# Side-chain swaps in a minibinder against an RCK domain protein

The target is an RCK C-terminal domain-containing protein from Actinomycetes, possibly a single domain of it.

Target sequence: MLPADCGPHAMQVADRRYRWYMNVEVTPLPGIGTRKDFVLSSGRRVGVVTHRDGHTDLIVSKADDPDACAASLPLTTEEAAALSNLLGAPQLVAQLEEEHRDLPGIRTKQLYIKDGSRYDGQTLGDTGMRTRTGVSIVAVMRAGQVSPSPNPDFTFTGGDLLVAVGTPDGLAAAAKILANG

Starting minibinder, 71 residues: MPFDLKDEESARRLAALLERFFRENGIAVPDGEPIWPTPEERDIHLRVERVIARQWAEQNGETPELREILQ

The two are predicted to dock like this:
């Protein structure tokens, strides 16, 4: 049982530059897999159980008891990858908008390669993106992993999140290309 | 001493440092020399790459290599 006012824990929470250092706990679960979790600033515990067969459960504790499970959501590999992108992409886009503040007329947007769509399995070059819109695809996020500065031979897969930089008109055109071709 | 991304030699040096850093830390980068058609596109890409490196530093701590990249 951890007291709510532990001094060293409170000091760690105050240093926001130590985000990964939220004291992630790793617990082997014999015969099952591995649990990795940490306590949020709200006091709730959140984490994942990665099973030996590779599937993932997202776990959340009760608000008033970080040792009591409130929810366990099984996720397929595809669902876990999508959630990883949802959590990571807004922070990257926000930082890029800040970084590009001194470039007038330039915006940063998230675009998606939908599963089964026209460019699923095709390359960045196949889209004609730069030539048709002036937009630069500056990164691709796949399962929470960032691939910076993809070349024209980068092959998309469904669920890929594209980080696009360009004018508002260019970005609107890019979205139409990815939707229609 | 910040990199001057408008200066081609300074930009190439930053690009080389970022590529090495990404490869050493398992961040996928394209094979071969970067292909940026214009200095404006190069500027945009290098800014993006530094943001990615900064996020890595926030999660893993700053190294001497990152200190040079991020200044």
């Amino acid at each position: 049982m951890l007291p709510a006012d532990c001094g060293p824990h409170a000091m760690q929470v105050a240093d926001r530059r130590y985000r990964w250092y939220m004291n992630v706990e790793v617990t082997p679960l014999p015969g099952i897999g591995t649990r990795k979790d940490f306590v949020l600033s709200s006091g709730r515990r959140v984490g994942v159980v990665t099973h030996r067969d590779g599937h993932t459960d997202l776990i959340v504790s009760k608000a008033d008891d970080p040792d009591a499970c409130a929810a366990s959501l099984p996720l397929t590999t595809e669902e876990a990858a999508a959630l990883s992108n949802l959590l990571g992409a807004p922070q990257l886009v926000a930082q890029l908008e800040e970084e590009h503040r001194d470039l007038p007329g330039i915006r940063t947007k998230q675009l998606y390669i939908k599963d089964g769509s026209r460019y699923d399995g095709q390359t960045l070059g196949d889209t004609g993106m730069r030539t048709r819109t002036g937009v630069s695809i500056v990164a691709v996020m796949r399962a929470g992993q960032v691939s910076p500065s993809p070349n024209p031979d980068f092959t998309f897969t469904g669920g890929d999140l594209l980080v696009a930089v360009g004018t508002p008109d260019g970005l609107a055109a890019a979205a139409k290309i990815l939707a229609n071709g | 001493m910040p990199f001057d991304l408008k200066d081609e030699e300074s930009a190439r040096r930053l690009a080389a440092l970022l590529e090495r850093f990404f490869r050493e830390n398992g961040i996928a980068v394209p094979d071969g020399e970067p292909i940026w058609p214009t200095p404006e596109e190069r500027d945009i890409h290098l800014r993006v790459e530094r943001v990615i490196a900064r996020q890595w530093a926030e999660q893993n701590g700053e190294t001497p290599e990152l200190r040079e990249i991020l200044q």

The binder's second helix lies across a target helix bearing Leu92, Gln95, Leu96, Glu99 and His100, and strands bearing Val138, Val146 and Val165. Its first helix and the following loop meet target Pro148, while target Arg130 offers a positive charge.

All structures and binding effects here are model predictions, and experiments might show something different. Each design makes one swap in the reference, the best design so far.

## Arg47 to Ile

Q: What happens when binder Arg47, in the second helix, becomes Ile?

A: The design scores far below the reference. Arginine forms a salt bridge with target Asp102, hydrogen-bonds to the backbone of Glu99 and lies against Glu99, His100 and Leu103. With isoleucine, the binder cannot be placed reliably, probably because a short hydrocarbon cannot supply those polar links.

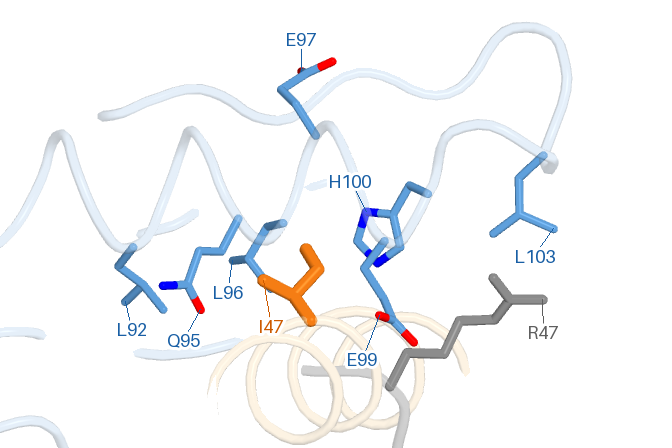
Arg47 (gray) to Ile (orange), overlaid on the earlier pose, with target Glu99, His100 and Leu103 in blue. Here and below, any dashes link polar atoms that lie close in one sampled model; the text follows the consensus of the predictions, so the two can differ.

## Ala28 to Pro

Q: How does Pro fare in place of Ala28, in the binder's loop?

A: The modelled interface improves, and this design becomes the reference. Alanine only grazes target Ser147 and Pro148, whereas proline rests against Ser147. Its ring restricts the backbone, which may hold the loop in a shape that suits the target strand.

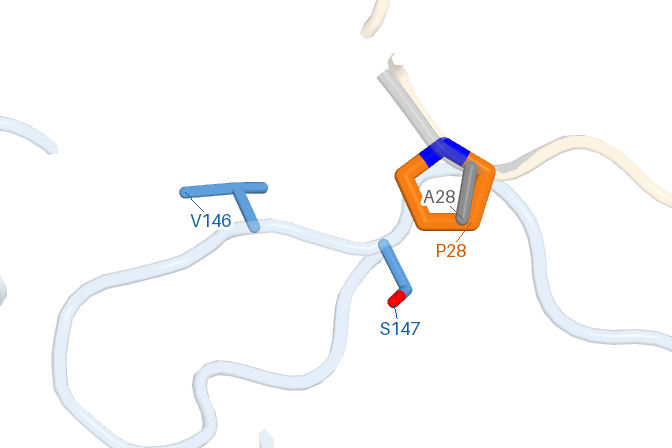
Ala28 to Pro, with target Val146 and Ser147.

## His45 to Lys

Q: What does swapping His45 to Lys do in the binder's second helix?

A: It is expected to reduce affinity. Histidine sits against target Val138 and Ser149 and hydrogen-bonds to the serine; lysine merely brushes Ser149. A compact polar ring seems to suit this partly greasy, partly polar spot better than a flexible charged chain.

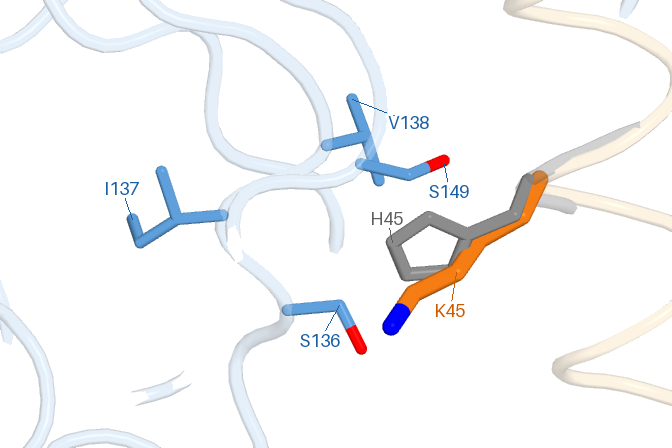
His45 to Lys, with target Ser136, Val138 and Ser149.

## Glu19 to Arg

Q: What follows from changing Glu19 to Arg in the binder's first helix?

A: The design scores above the reference and replaces it, keeping Pro28. Glutamate has no lasting target contact, and arginine only skims target Ser149. Binder Val29, however, now settles against target Pro148, so the benefit may come indirectly through the loop.

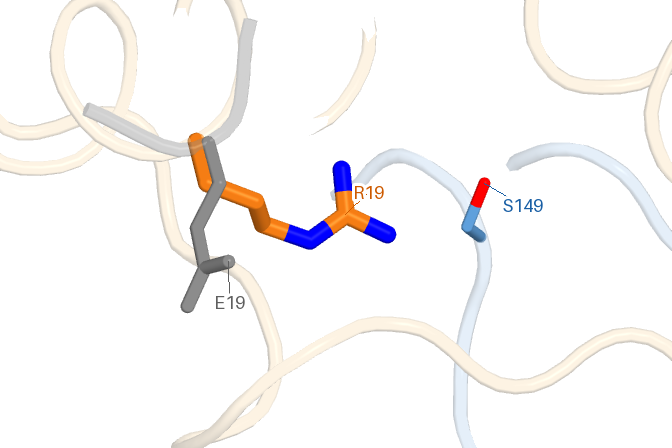
Glu19 to Arg, with target Ser149.

## Glu41 to Lys

Q: What if Glu41, in the binder's second helix, becomes Lys?

A: Predicted affinity is about the same, and Glu41 stays. The salt bridge to target Arg130 gives way to hydrogen bonds with target Ser136 and the backbone of Gly134. The new bonds may offset the lost charge pair.

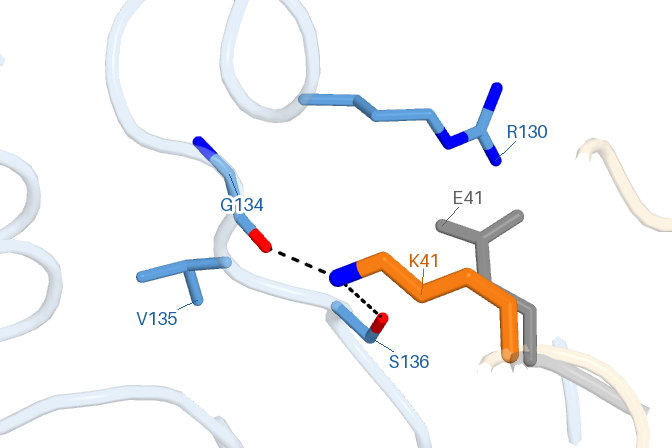
Glu41 to Lys, with target Arg130, Gly134 and Ser136.

## Val48 to Ile

Q: How does the design respond to Val48 to Ile, midway along the binder's second helix?

A: The modelled interface deteriorates. Valine contacts target Leu96 and Val138; isoleucine keeps both and also reaches Leu92. More contact need not mean a better fit: the extra carbon may crowd a place where the two proteins sit close.

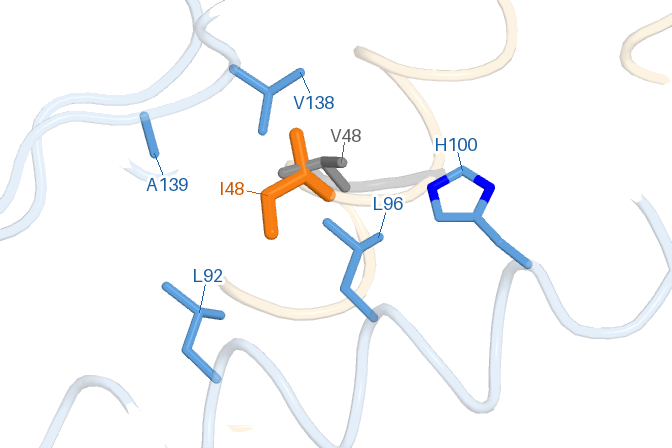
Val48 to Ile, with target Leu92, Leu96 and Val138.

## Phe22 to Glu

Q: What comes of swapping Phe22 to Glu in the binder's first helix?

A: The swap is expected to reduce affinity greatly. Phenylalanine lies against target Pro148, a common pairing of aromatic and proline rings. Glutamate leaves the binder without a dependable modelled position, plausibly because it puts charge where nonpolar cover was.

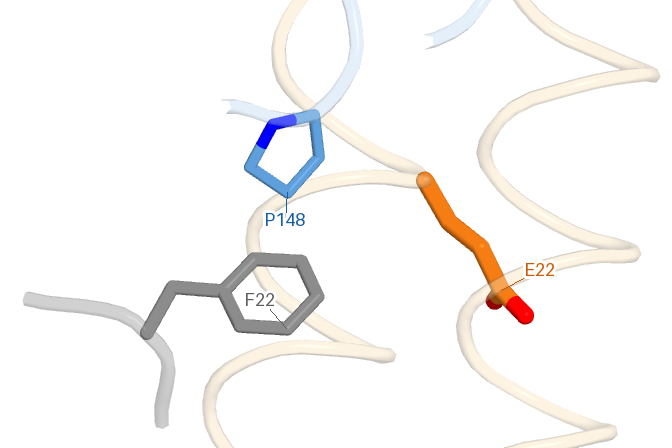
Phe22 to Glu, overlaid on the earlier pose, with target Pro148.

## Gly61 to Met

Q: What is the effect of Gly61 to Met, in the loop after the binder's second helix?

A: This design scores below the reference. Neither residue holds a contact with the target, and binder Arg50 even gains a salt bridge to target Glu99, so the contacts do not explain the result. Glycine may allow a turn that methionine strains.

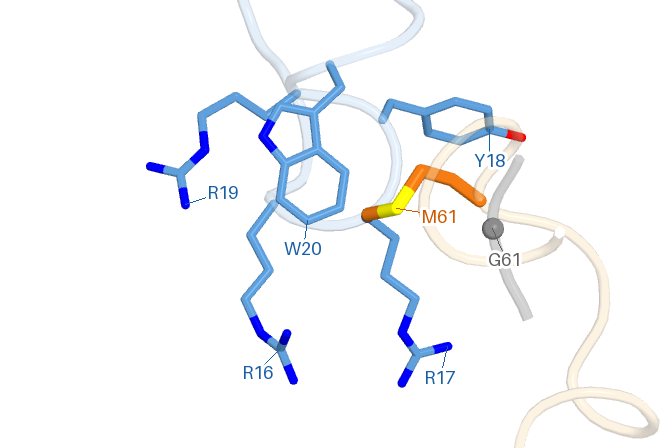
Gly61 to Met, with the target stretch from Arg16 to Trp20.

## Ile44 to Ser

Q: How does Ser do in place of Ile44, in the binder's second helix?

A: The modelled interface deteriorates sharply. Isoleucine presses on target Val165, while serine makes only glancing contact with His100, Val138 and Val165. Binder Arg47 also stops packing against target Glu99. A small polar side chain probably leaves this hydrophobic patch poorly covered.

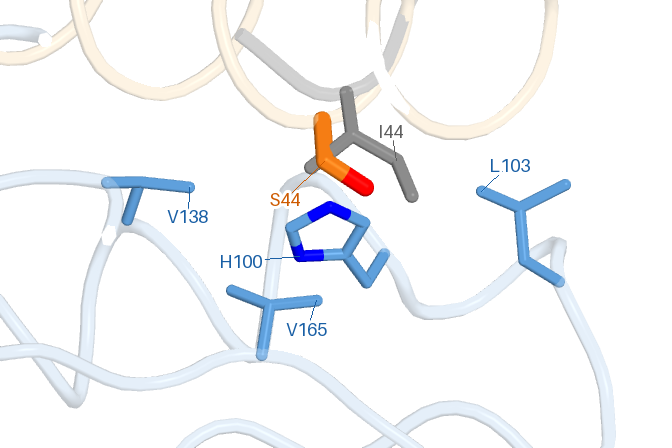
Ile44 to Ser, with target His100, Val138 and Val165.

## Glu58 to Lys

Q: Where does Glu58 to Lys, late in the binder's second helix, leave the design?

A: It scores about level with the reference and is not carried forward. Glutamate lies against target Tyr21, with a backbone hydrogen bond; lysine just brushes target Gln95. The Tyr21 contact therefore seems dispensable.

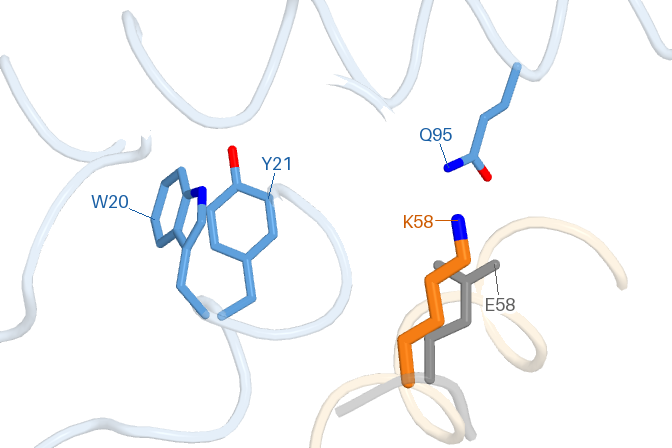
Glu58 to Lys, with target Trp20, Tyr21 and Gln95.

## Gln55 to Met

Q: What happens when Gln55, in the binder's second helix, becomes Met?

A: Expected affinity hardly moves, so Gln55 remains. Methionine keeps glutamine's contacts with target Leu92 and Gln95 and adds Gln91. Elsewhere, binder Pro28 gains contact with target Ser147, while binder Val51 loses target Gln95. These changes may cancel out.

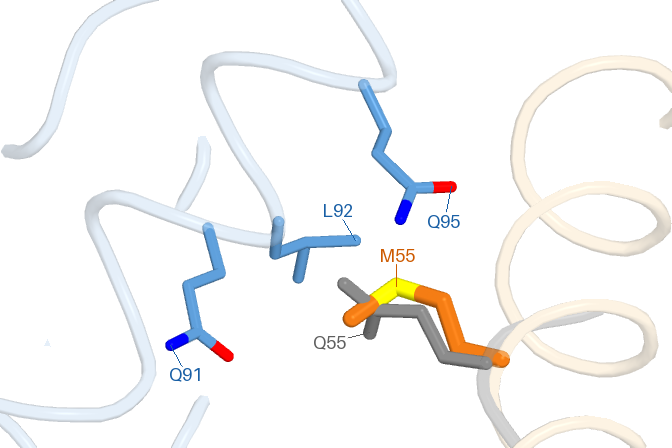
Gln55 to Met, with target Gln91, Leu92 and Gln95.

## Ile52 to Glu

Q: What does Ile52 to Glu do in the binder's second helix?

A: It scores far below the reference. Isoleucine nestles against target Val146 and Pro148, and with glutamate no trustworthy binding arrangement emerges. Burying a carboxylate against these nonpolar residues would likely cost it water without offering a partner.

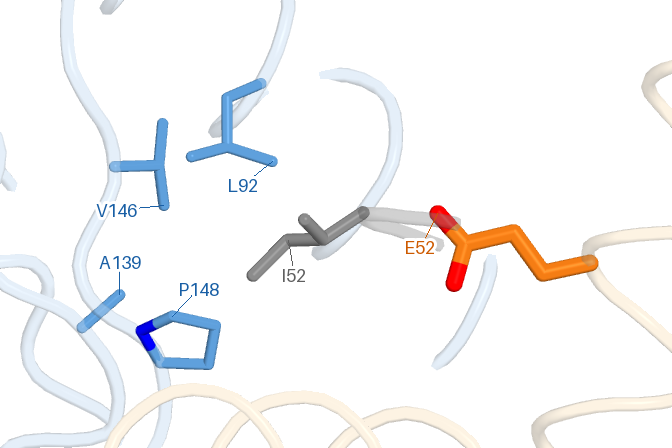
Ile52 to Glu, overlaid on the earlier pose, with target Val146 and Pro148.

## Val29 to Tyr

Q: How does Tyr compare with Val29 in the binder's loop?

A: The modelled interface is about as good, and Val29 is retained. Both side chains rest on target Pro148. The position appears to have room for an aromatic ring without profiting from it.

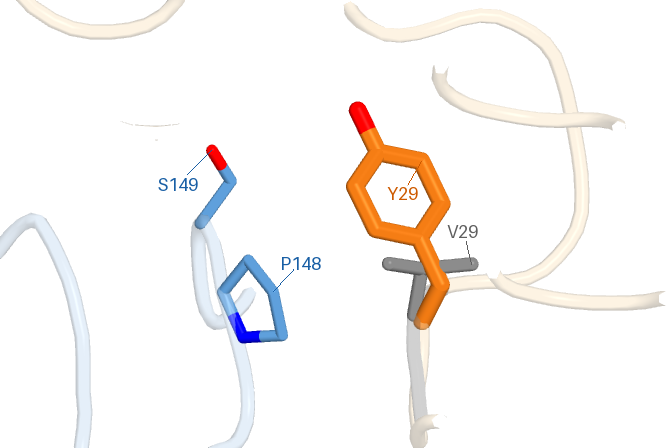
Val29 to Tyr, with target Pro148 and Ser149.

## Val48 to Ala

Q: What if Val48, in the binder's second helix, becomes Ala?

A: The swap is expected to enhance affinity, and it joins Pro28 and Arg19 in the reference. Alanine gives up target Leu96 but keeps Val138. Binder Ile44 gains a backbone hydrogen bond with target His100, and binder His45 now meets target Ser136. With alanine scoring above valine and isoleucine below, less bulk here probably lets the helix seat better.

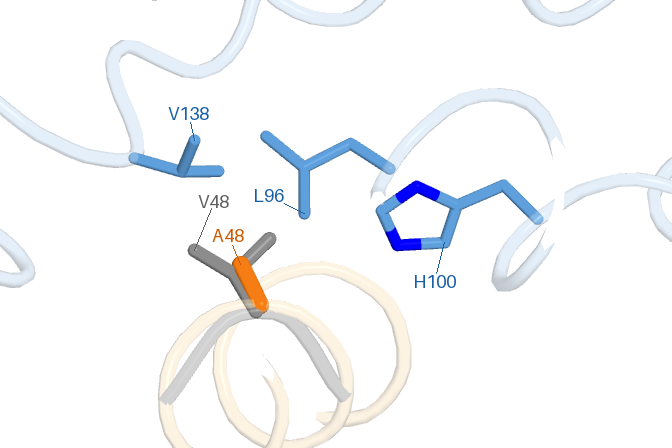
Val48 to Ala, with target Leu96, His100 and Val138.

## Ile52 to Arg

Q: How does the design fare with binder Ile52 changed to Arg?

A: The modelled interface deteriorates severely. Where isoleucine fitted against target Val146 and Pro148, arginine leaves the binder's placement uncertain. Both charges fare badly at this helix position, suggesting a need for nonpolar character.

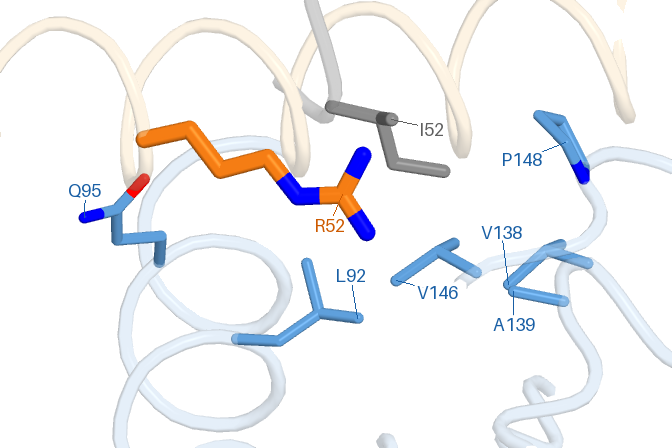
Ile52 to Arg, overlaid on the earlier pose, with target Ala139, Val146 and Pro148.

## Ile44 to Val

Q: What results from swapping binder Ile44 to Val?

A: The design scores about the same as the reference, which stands. Valine preserves both the contact with target Val165 and the backbone hydrogen bond with His100. A slightly smaller hydrophobic side chain apparently suffices at this point on the helix.

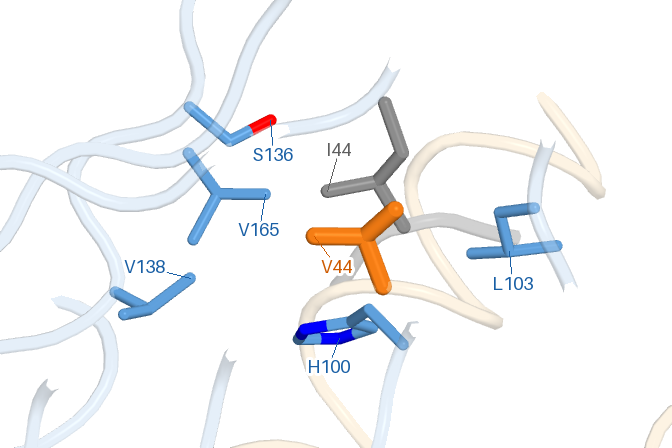
Ile44 to Val, with target His100, Val138 and Val165.

## Ile44 to Leu

Q: How does Leu compare with binder Ile44?

A: Predicted affinity is essentially unchanged, and Ile44 stays. Leucine still covers target Val165 but loses the backbone hydrogen bond with His100. Binder His45 also parts from target Ser136, and binder Arg47 from target His100. Set beside the serine result, this suggests that nonpolar contact with Val165 matters more than these neighbouring links.

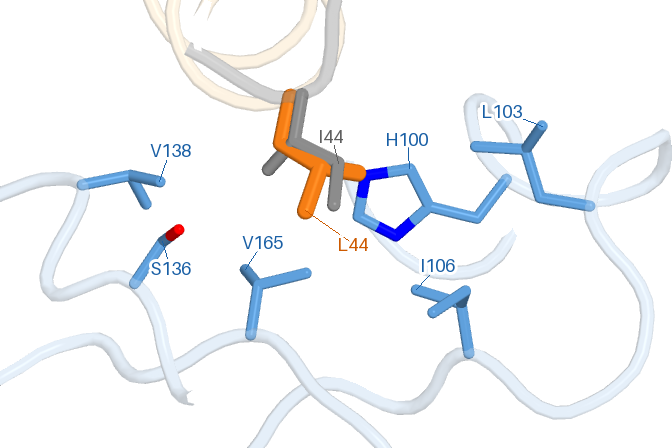
Ile44 to Leu, with target His100, Ser136 and Val165.

## The resulting design

The best design overall combines Ala28 to Pro, Glu19 to Arg and Val48 to Ala. It scores far above the starting binder, and its interface is predicted with confidence.

Final sequence: MPFDLKDEESARRLAALLRRFFRENGIPVPDGEPIWPTPEERDIHLRAERVIARQWAEQNGETPELREILQ

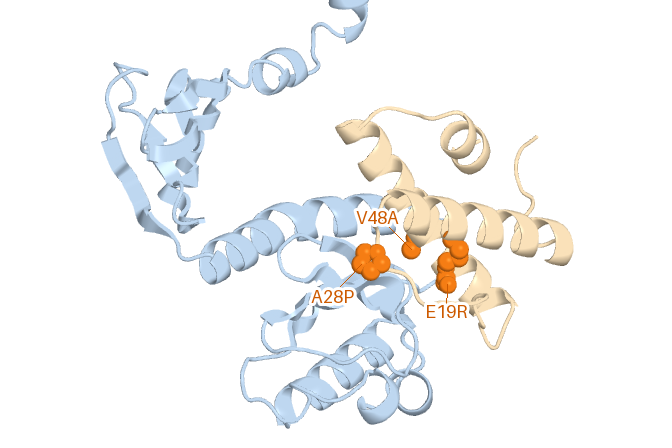
The final complex, with the target pale blue, the binder pale orange, and binder Arg19, Pro28 and Ala48 as orange spheres.

## What this target wants from a binder

The predictions favor nonpolar side chains over the target's strands: binder Phe22 on target Pro148, Ile52 on target Val146 and Pro148, and Ile, Val or Leu at binder position 44 on target Val165. Around these they favor polar anchors, with binder Arg47 reaching target Glu99 and Asp102, and binder His45 bonding to target Ser149.

They also prefer a small side chain at binder position 48, proline at 28, arginine at 19 and glycine at 61, though the last two probably act indirectly. Positions 29, 41, 55 and 58 each tolerate the one alternative tried. The changes to avoid, by these predictions, are either charge at 52, glutamate at 22, serine at 44, lysine at 45, isoleucine at 47 and added bulk at 48.